A nanobody on a mixed helix-and-strand face of a bacterial DUF4276 family protein

The surface covered by the binder is mostly small and greasy: helical alanines, a leucine and a valine lie beside a short strand and a proline-containing loop, with a few charged and polar residues among them. The target is a bacterial DUF4276 family protein, and the sequence shown may be one domain of it. The binder is a nanobody, a single antibody domain that reaches its target mainly through loops called CDRs. Every structure here is a computed model, and every verdict on binding is inferred from such models; nothing has been measured.

Target sequence: MKVLIIPEDQELDRYVLKPVVERLFAELARPARIDVLPEPRLRGSSQALDPQTIAAIVRDNPMTDLFLLIVDRDCDRDAHVSKLAARVAEHPDKLIGCLAVEEVECWLLALSDTLPASWREIREHCDPKERYVEPFLAARGSSSPGRGRKAAMRELAGNWRRLVSRCPEIQELSTRIASWLGAREH
Starting binder sequence: QVQLVESGGGLVQAGGSLRLSCAASGITFSTYVMGWYRQAPGKERELVAGILPRGNIAYYADSVKGRFTISRDNAKNTVYLQMNSLKPEDTAVYYCAARDQYSPVNAYWGQGTQVTVSS

Residues are numbered sequentially along each chain, not by an antibody scheme. In the starting model, the binder's CDR3 does most of the work. Its Tyr102 sits among target residues Val81, Leu84, Ala85, Gly97, Leu99 and Arg176, its Asp100 pairs with target Arg176, and its Pro104 and Val105 cover the loop and the helical residues near Trp180. From CDR2, Leu52 and Tyr59 rest on target alanines, and Arg54 hydrogen-bonds to target Ser82. Each variant below is built on the running best, which at first is this starting design.

My supervisor asked me to check an edit in CDR3, so I would be grateful for your help: is the Pro104 to Val version a better binder than the running best?

Result: No, it is predicted to be a much poorer binder. In the running best, Pro104 packs against target Pro92 and Ile96. The variant gives no model reliable enough to read contacts from. Valine is also nonpolar, so greasiness alone does not seem to be enough here; proline's rigid ring may help hold the loop in shape. Pro104 stays.

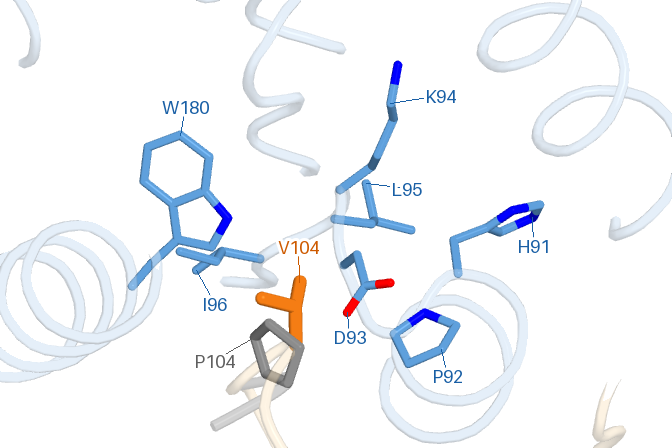
Close-up of Pro104 to Val near target residues Pro92, Asp93 and Ile96, with the old side chain gray, the new one orange and the target blue. The close-ups each come from a single predicted structure, whose polar contacts are dashed; a bond that most other predictions lack is treated as absent in the text.

Predict the consequence of pairing Arg54 to Leu, in CDR2, with Tyr102 to Trp, in CDR3, for target engagement.

Result: Probably weaker engagement. Arg54 hydrogen-bonds to target Ser82, whereas Leu54 only grazes it, as expected when a polar, charged side chain becomes a nonpolar one. Trp102 keeps all of Tyr102's contacts, including the hydrogen bond to the backbone of Val81, and adds packing on Val81. The lost bond is the visible cost, but the edits are made together, so neither can be given the blame. The running best is unchanged.

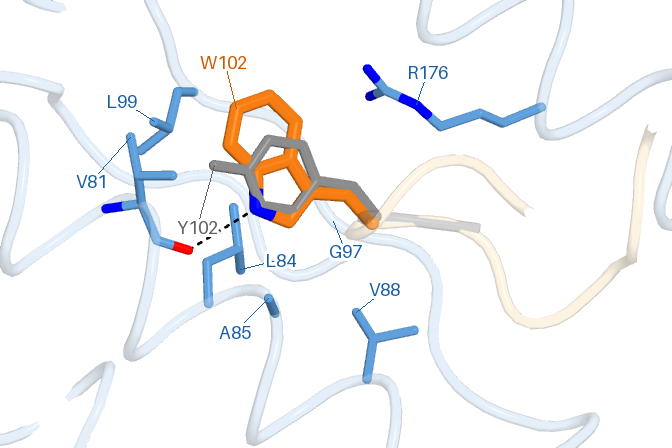
Close-up of Tyr102 to Trp among target residues Val81, Leu84, Ala85, Gly97, Leu99 and Arg176.

Is binding to the target preserved when the CDR2 edit Tyr59 to Glu is made?

Result: No, it is predicted to be reduced. Tyr59 lies against target Ala89, and the Glu59 variant yields no dependable model of the interface. A likely reason is that glutamate swaps an aromatic ring for a negative charge, a poor partner for a small nonpolar alanine. Tyr59 is kept.

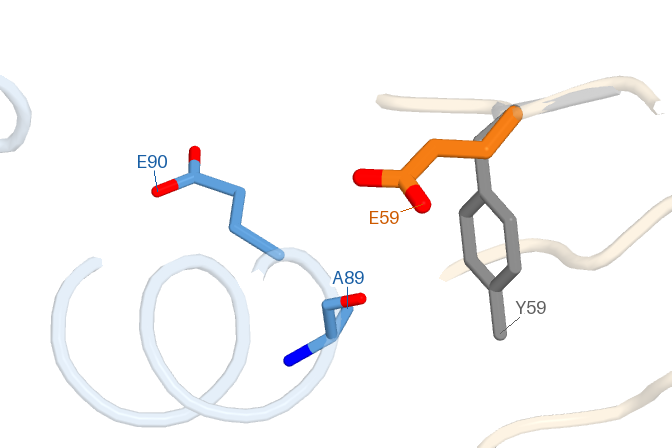
Close-up of Tyr59 to Glu near target residues Ala89 and Glu90, with the variant laid onto the earlier design's pose.

Does Tyr102 to Phe, at the center of the CDR3 contact, make this binder a better binder?

Result: Yes, by prediction it does. The edit removes only a hydroxyl group. The hydrogen bond to the backbone of target Val81 goes with it, but the ring now packs on Val81 as well as on Leu84, Ala85, Gly97, Leu99 and Arg176. The backbone-to-backbone hydrogen bond with Gly97 remains. The gain suggests that a wholly nonpolar ring suits this largely greasy patch better than one carrying a polar group. Phe102 enters the running best.

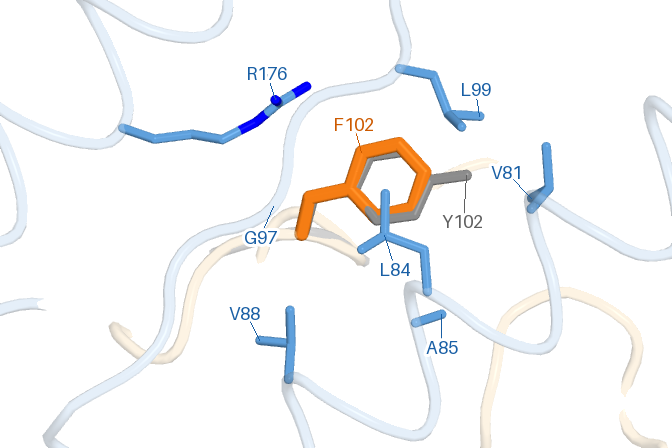
Close-up of Tyr102 to Phe among target residues Val81, Leu84, Ala85, Gly97, Leu99 and Arg176.

Give a verdict on Leu52 to Val, in CDR2, made together with Arg99 to Glu, in CDR3: tighter, looser, or same binding?

Result: Looser, by a wide margin in the predictions. Leu52 packs on target Ala85 and Ala86, while Arg99 makes only light contact with Val88 and Ala89. With both edits in place, neither residue has a trustworthy modelled position. One edit shortens a nonpolar side chain and the other reverses a charge. Either could do harm, and this variant cannot separate them. Both original residues stay.

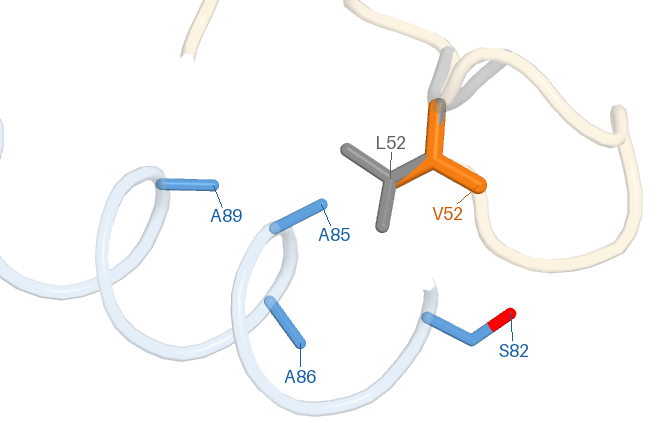
Close-up of Leu52 to Val near target residues Ser82, Ala85, Ala86 and Ala89, with the variant laid onto the earlier design's pose.

The next pair is adjacent in CDR3: is the version with Asp100 to Trp and Gln101 to Tyr a better binder than the running best?

Result: No, it is expected to be a far poorer one. Asp100 packs on target Arg176 and forms a salt bridge with it, and Gln101 rests on Ala85. The variant's model is too uncertain to show what replaces these contacts. Tryptophan has no negative charge to offer Arg176, which may explain part of the loss, though the tyrosine beside it could contribute too. The running best keeps Asp100 and Gln101.

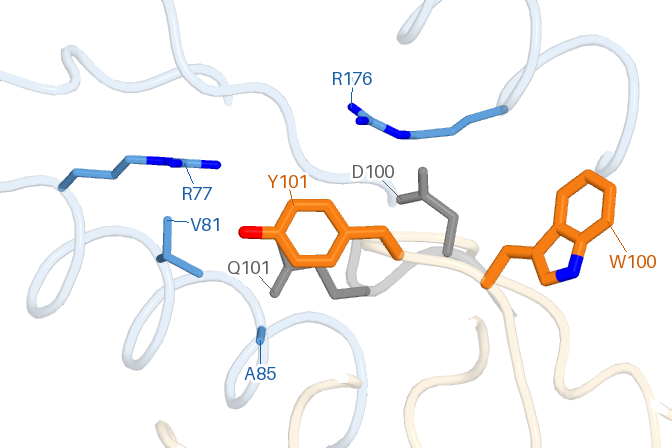
Close-up of Gln101 to Tyr and Asp100 to Trp near target residues Arg77, Val81, Ala85 and Arg176.

Predict the consequence of Gln101 to Lys together with Asn106 to Gly, both in CDR3, for target engagement.

Result: Probably stronger engagement. The edited residues themselves show little: Lys101 only skims Ala85, Val88 and Arg176, where Gln101 packed on Ala85, and position 106 has no steady target contact before or after. The changes appear elsewhere. Binder Tyr37 gains a hydrogen bond to the backbone of Ala89, Leu47 packs on Ala89, and Leu52 moves from Ala85 and Ala86 to Val81. Asp100 no longer packs on Arg176. The contacts do not show which edit brings the benefit, so Lys101 and Gly106 join the running best as a pair.

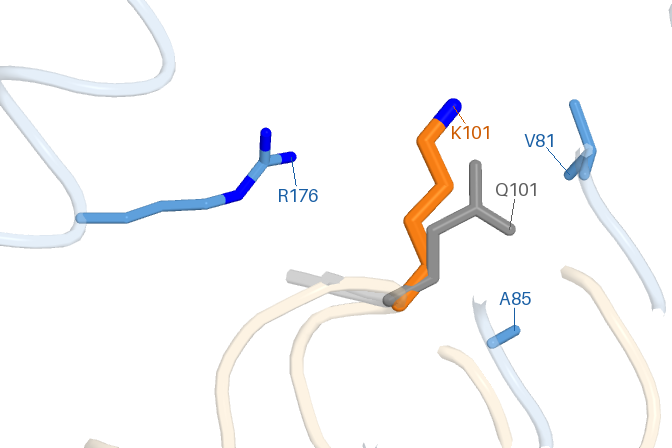
Close-up of Gln101 to Lys near target residues Val81, Ala85 and Arg176.

Is binding to the target preserved in the Asp100 to Tyr variant, an edit at the CDR3 residue facing Arg176?

Result: No, the prediction is that it is reduced. Asp100 holds a salt bridge with target Arg176, and Tyr100 has no steady contact with the target at all. Tyrosine is uncharged, so it cannot replace that pairing of opposite charges, which is the likely reason for the loss. Asp100 remains.

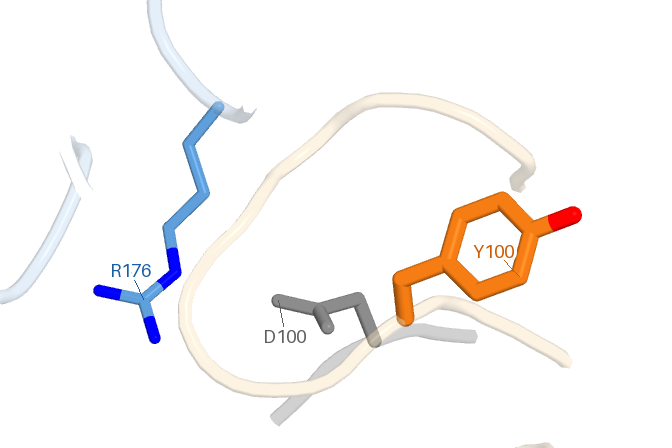
Close-up of Asp100 to Tyr near target residue Arg176.

Does Tyr59 to Phe, in CDR2, make this binder a better binder?

Result: Yes, it is predicted to. In the running best Tyr59 packs on target Ala85, Ala86 and Ala89, and Phe59 packs on the same three. The contact list therefore does not account for the gain. One plausible inference is that, beside alanines, losing a polar hydroxyl costs little and leaves a more nonpolar surface. Phe59 is carried forward.

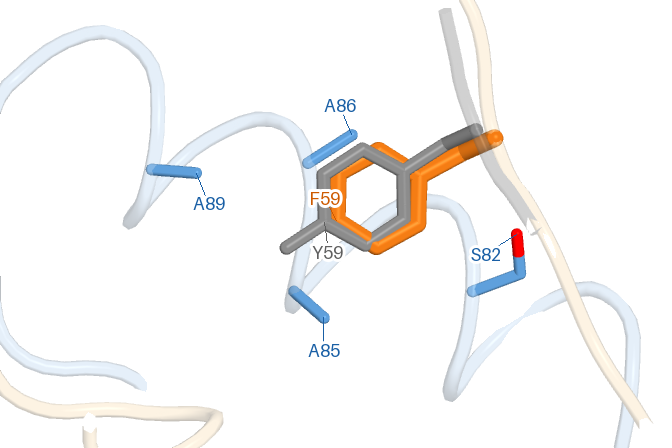
Close-up of Tyr59 to Phe near target residues Ser82, Ala85, Ala86 and Ala89.

Give a verdict on Ile57 to Leu, in CDR2: tighter, looser, or same binding?

Result: Tighter, according to the models. Ile57 packs on target Asp78; Leu57 packs on Asp78 and also on Ser82. The two side chains have the same size and greasiness but branch differently, and the leucine shape probably allows the extra contact. Leu57 becomes part of the running best.

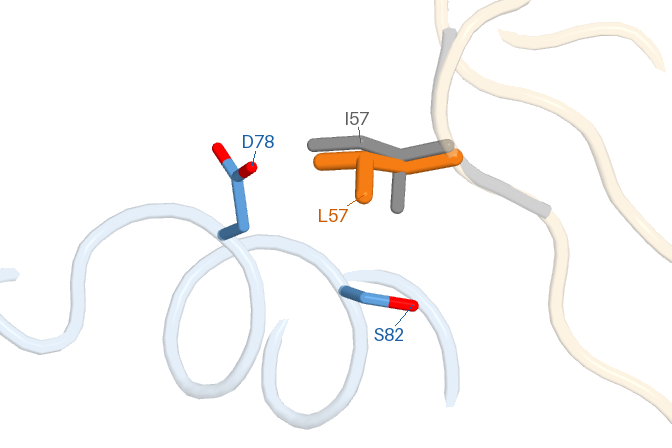
Close-up of Ile57 to Leu near target residues Asp78 and Ser82.

I have also been asked about Ser103 to Gly, in CDR3: is this version a better binder than the running best?

Result: No, it is predicted to be a poorer binder. Ser103 packs on target Arg176, while Gly103 makes only faint contact with Val88, Ile96 and Arg176. Neighbors lose ground too: Pro104 gives up Asp93, and Val105 gives up Trp180 and Ala183. Glycine has no side chain and makes a backbone more flexible, so the loop may be held less firmly. Ser103 stays.

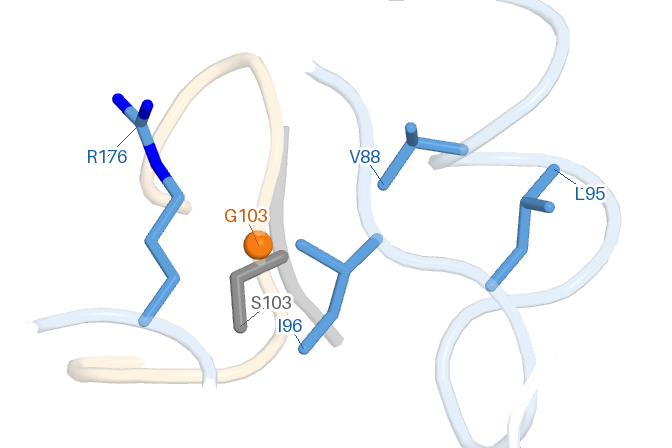
Close-up of Ser103 to Gly near target residues Val88, Leu95, Ile96 and Arg176.

Predict the consequence of Leu57 to His, in CDR2, for target engagement.

Result: Probably no real change in engagement. Both Leu57 and His57 pack on target Asp78 and Ser82. With polar residues on the target side, a polar ring seems to be tolerated about as well as a nonpolar chain. The running best keeps Leu57.

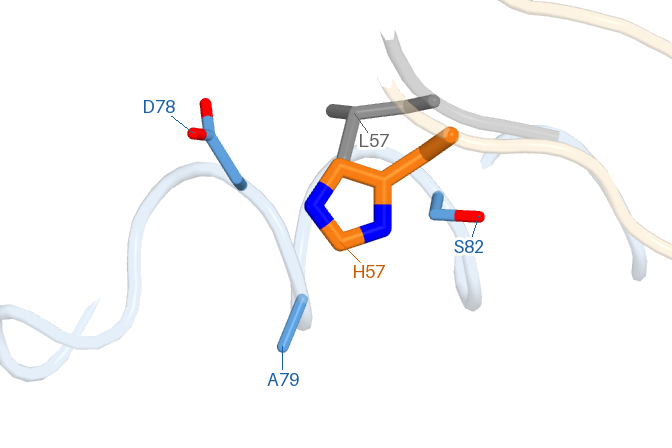
Close-up of Leu57 to His near target residues Asp78, Ala79 and Ser82.

Is binding to the target preserved in the Leu52 to Val variant, now with this CDR2 edit on its own?

Result: No, it is predicted to be greatly reduced. Leu52 packs on target Val81 and Ser82, but Val52 reaches only Ser82. Other binder residues lose contacts as well: Leu47 with Ala89, Leu57 with Asp78, and Phe59 with Ala85. Valine is shorter than leucine, which probably leaves Val81 uncovered. The earlier pair containing this edit also did badly, and here the edit alone is enough for a large predicted loss. Leu52 stays.

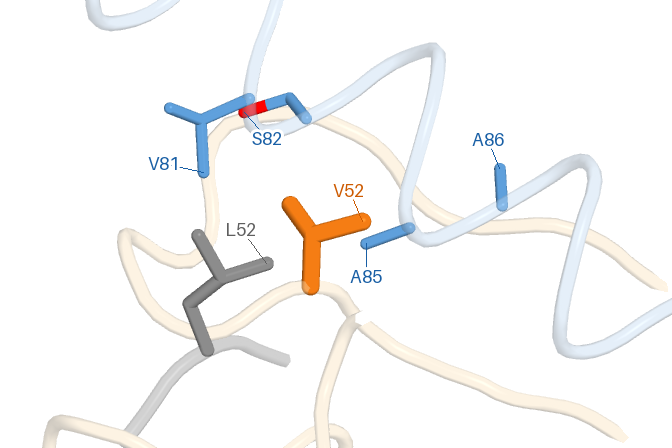
Close-up of Leu52 to Val near target residues Val81, Ser82, Ala85 and Ala86.

Does combining Leu57 to Tyr, in CDR2, with Arg99 to Leu, in CDR3, make this binder a better binder?

Result: No, a much worse one by prediction. Tyr57 keeps target Ser82 but loses Asp78, and Leu99 has no steady contact where Arg99 lightly touched Val88, Ala89 and Pro92. The whole binder shifts in the model, and Leu52, Phe59 and Val105 each lose a contact. Tyrosine is bulkier than leucine and may fit poorly, but the loss of arginine's charge is an equally open explanation. The running best is unchanged.

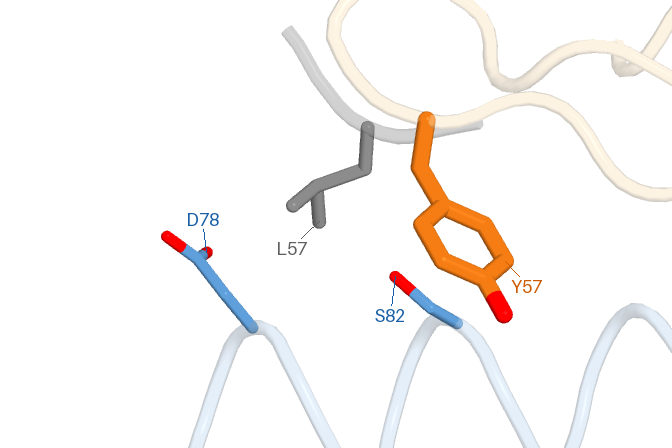
Close-up of Leu57 to Tyr near target residues Asp78 and Ser82.

Give a verdict on Arg99 to Ile, a single edit in CDR3: tighter, looser, or same binding?

Result: Looser, and the predicted drop is large. Arg99 has only light contact with target Val88, Ala89 and Pro92, and Ile99 has no steady contact. So small a change in contacts does not explain so large a loss. Isoleucine lacks arginine's positive charge, which may matter in some way the contacts do not show. Arg99 stays.

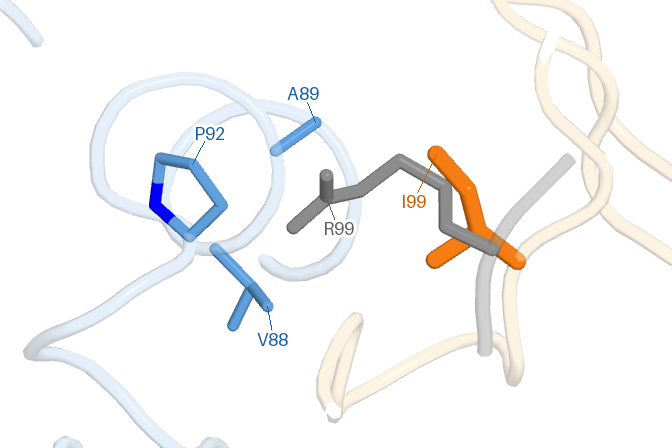
Close-up of Arg99 to Ile near target residues Val88, Ala89 and Pro92.

A colleague wonders about a large aromatic at the same position: is the Arg99 to Trp version a better binder than the running best?

Result: No, the models make it a poorer binder. Trp99 does pack on target Ala89, more firmly than Arg99 did, and Pro104 gains Val88. In exchange, Pro104 loses Asp93, and Val105 loses Ser179 and Ala183. The bulky ring probably gains its own contact at the expense of its neighbors. Arg99 is retained.

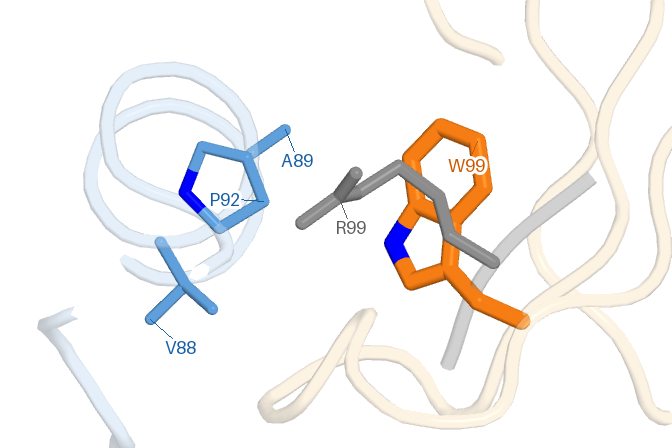
Close-up of Arg99 to Trp near target residues Val88, Ala89 and Pro92.

Predict the consequence of Phe102 to Leu, at the center of CDR3, for target engagement.

Result: Probably much weaker engagement. Leu102 still packs on target Leu84, Gly97 and Arg176 and keeps the backbone-to-backbone hydrogen bond with Gly97, but it loses Val81, Ala85 and Leu99. Leucine is nonpolar too, but it is smaller and has no aromatic ring, so it likely covers less of the patch. Phe102 stays.

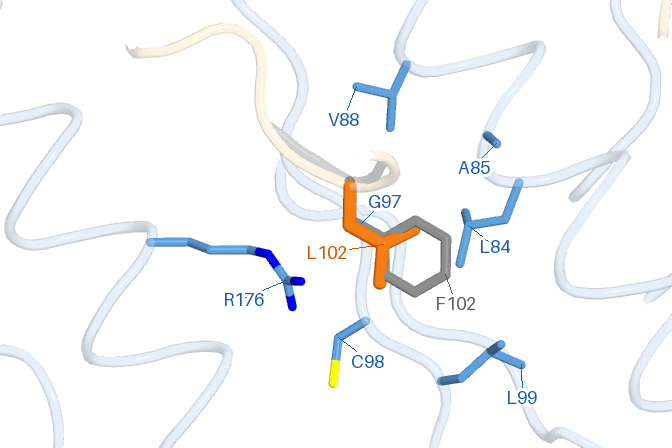
Close-up of Phe102 to Leu among target residues Leu84, Ala85, Gly97, Leu99 and Arg176.

With no more variants to weigh, the running best is the overall best. It differs from the start by Ile57 to Leu, Tyr59 to Phe, Gln101 to Lys, Tyr102 to Phe and Asn106 to Gly, and is predicted to bind far better than the starting design.

Final binder sequence: QVQLVESGGGLVQAGGSLRLSCAASGITFSTYVMGWYRQAPGKERELVAGILPRGNLAFYADSVKGRFTISRDNAKNTVYLQMNSLKPEDTAVYYCAARDKFSPVGAYWGQGTQVTVSS

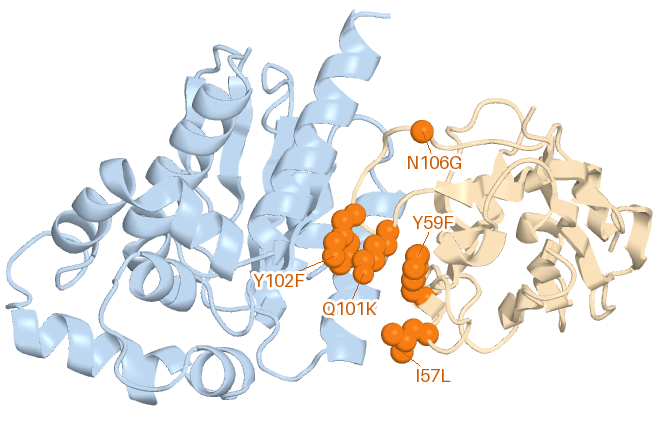
The whole final complex, with the target pale blue, the binder pale orange and the side chains that differ from the start shown as orange spheres.

What does this target want from a binder? The predictions favor a nonpolar aromatic ring at binder position 102, where phenylalanine covers the patch from Val81 to Leu99; leucine there is too small, and tryptophan was tried only alongside another edit. Position 59 favors an aromatic ring over the target's alanines, with phenylalanine ahead of tyrosine and glutamate to be avoided. Position 52 needs the full length of leucine, since valine falls short. Position 57 is more forgiving: leucine improves on isoleucine and histidine matches it, while tyrosine is in doubt because it was tested only in a pair.

Opposite target Arg176, the predictions favor a negative charge, supplied by Asp100. Position 99 favors arginine, as every uncharged or negative replacement tried there came with a loss, though its contacts do not say why. Ser103 and Pro104 are best left alone, since glycine and valine respectively do worse. Lysine at 101 and glycine at 106 are favored only as a pair. In short, the models reward well-fitted nonpolar side chains over the alanines and one well-placed negative charge, and they penalize shortened side chains, charge set against alanine, and bulk that disturbs neighboring contacts.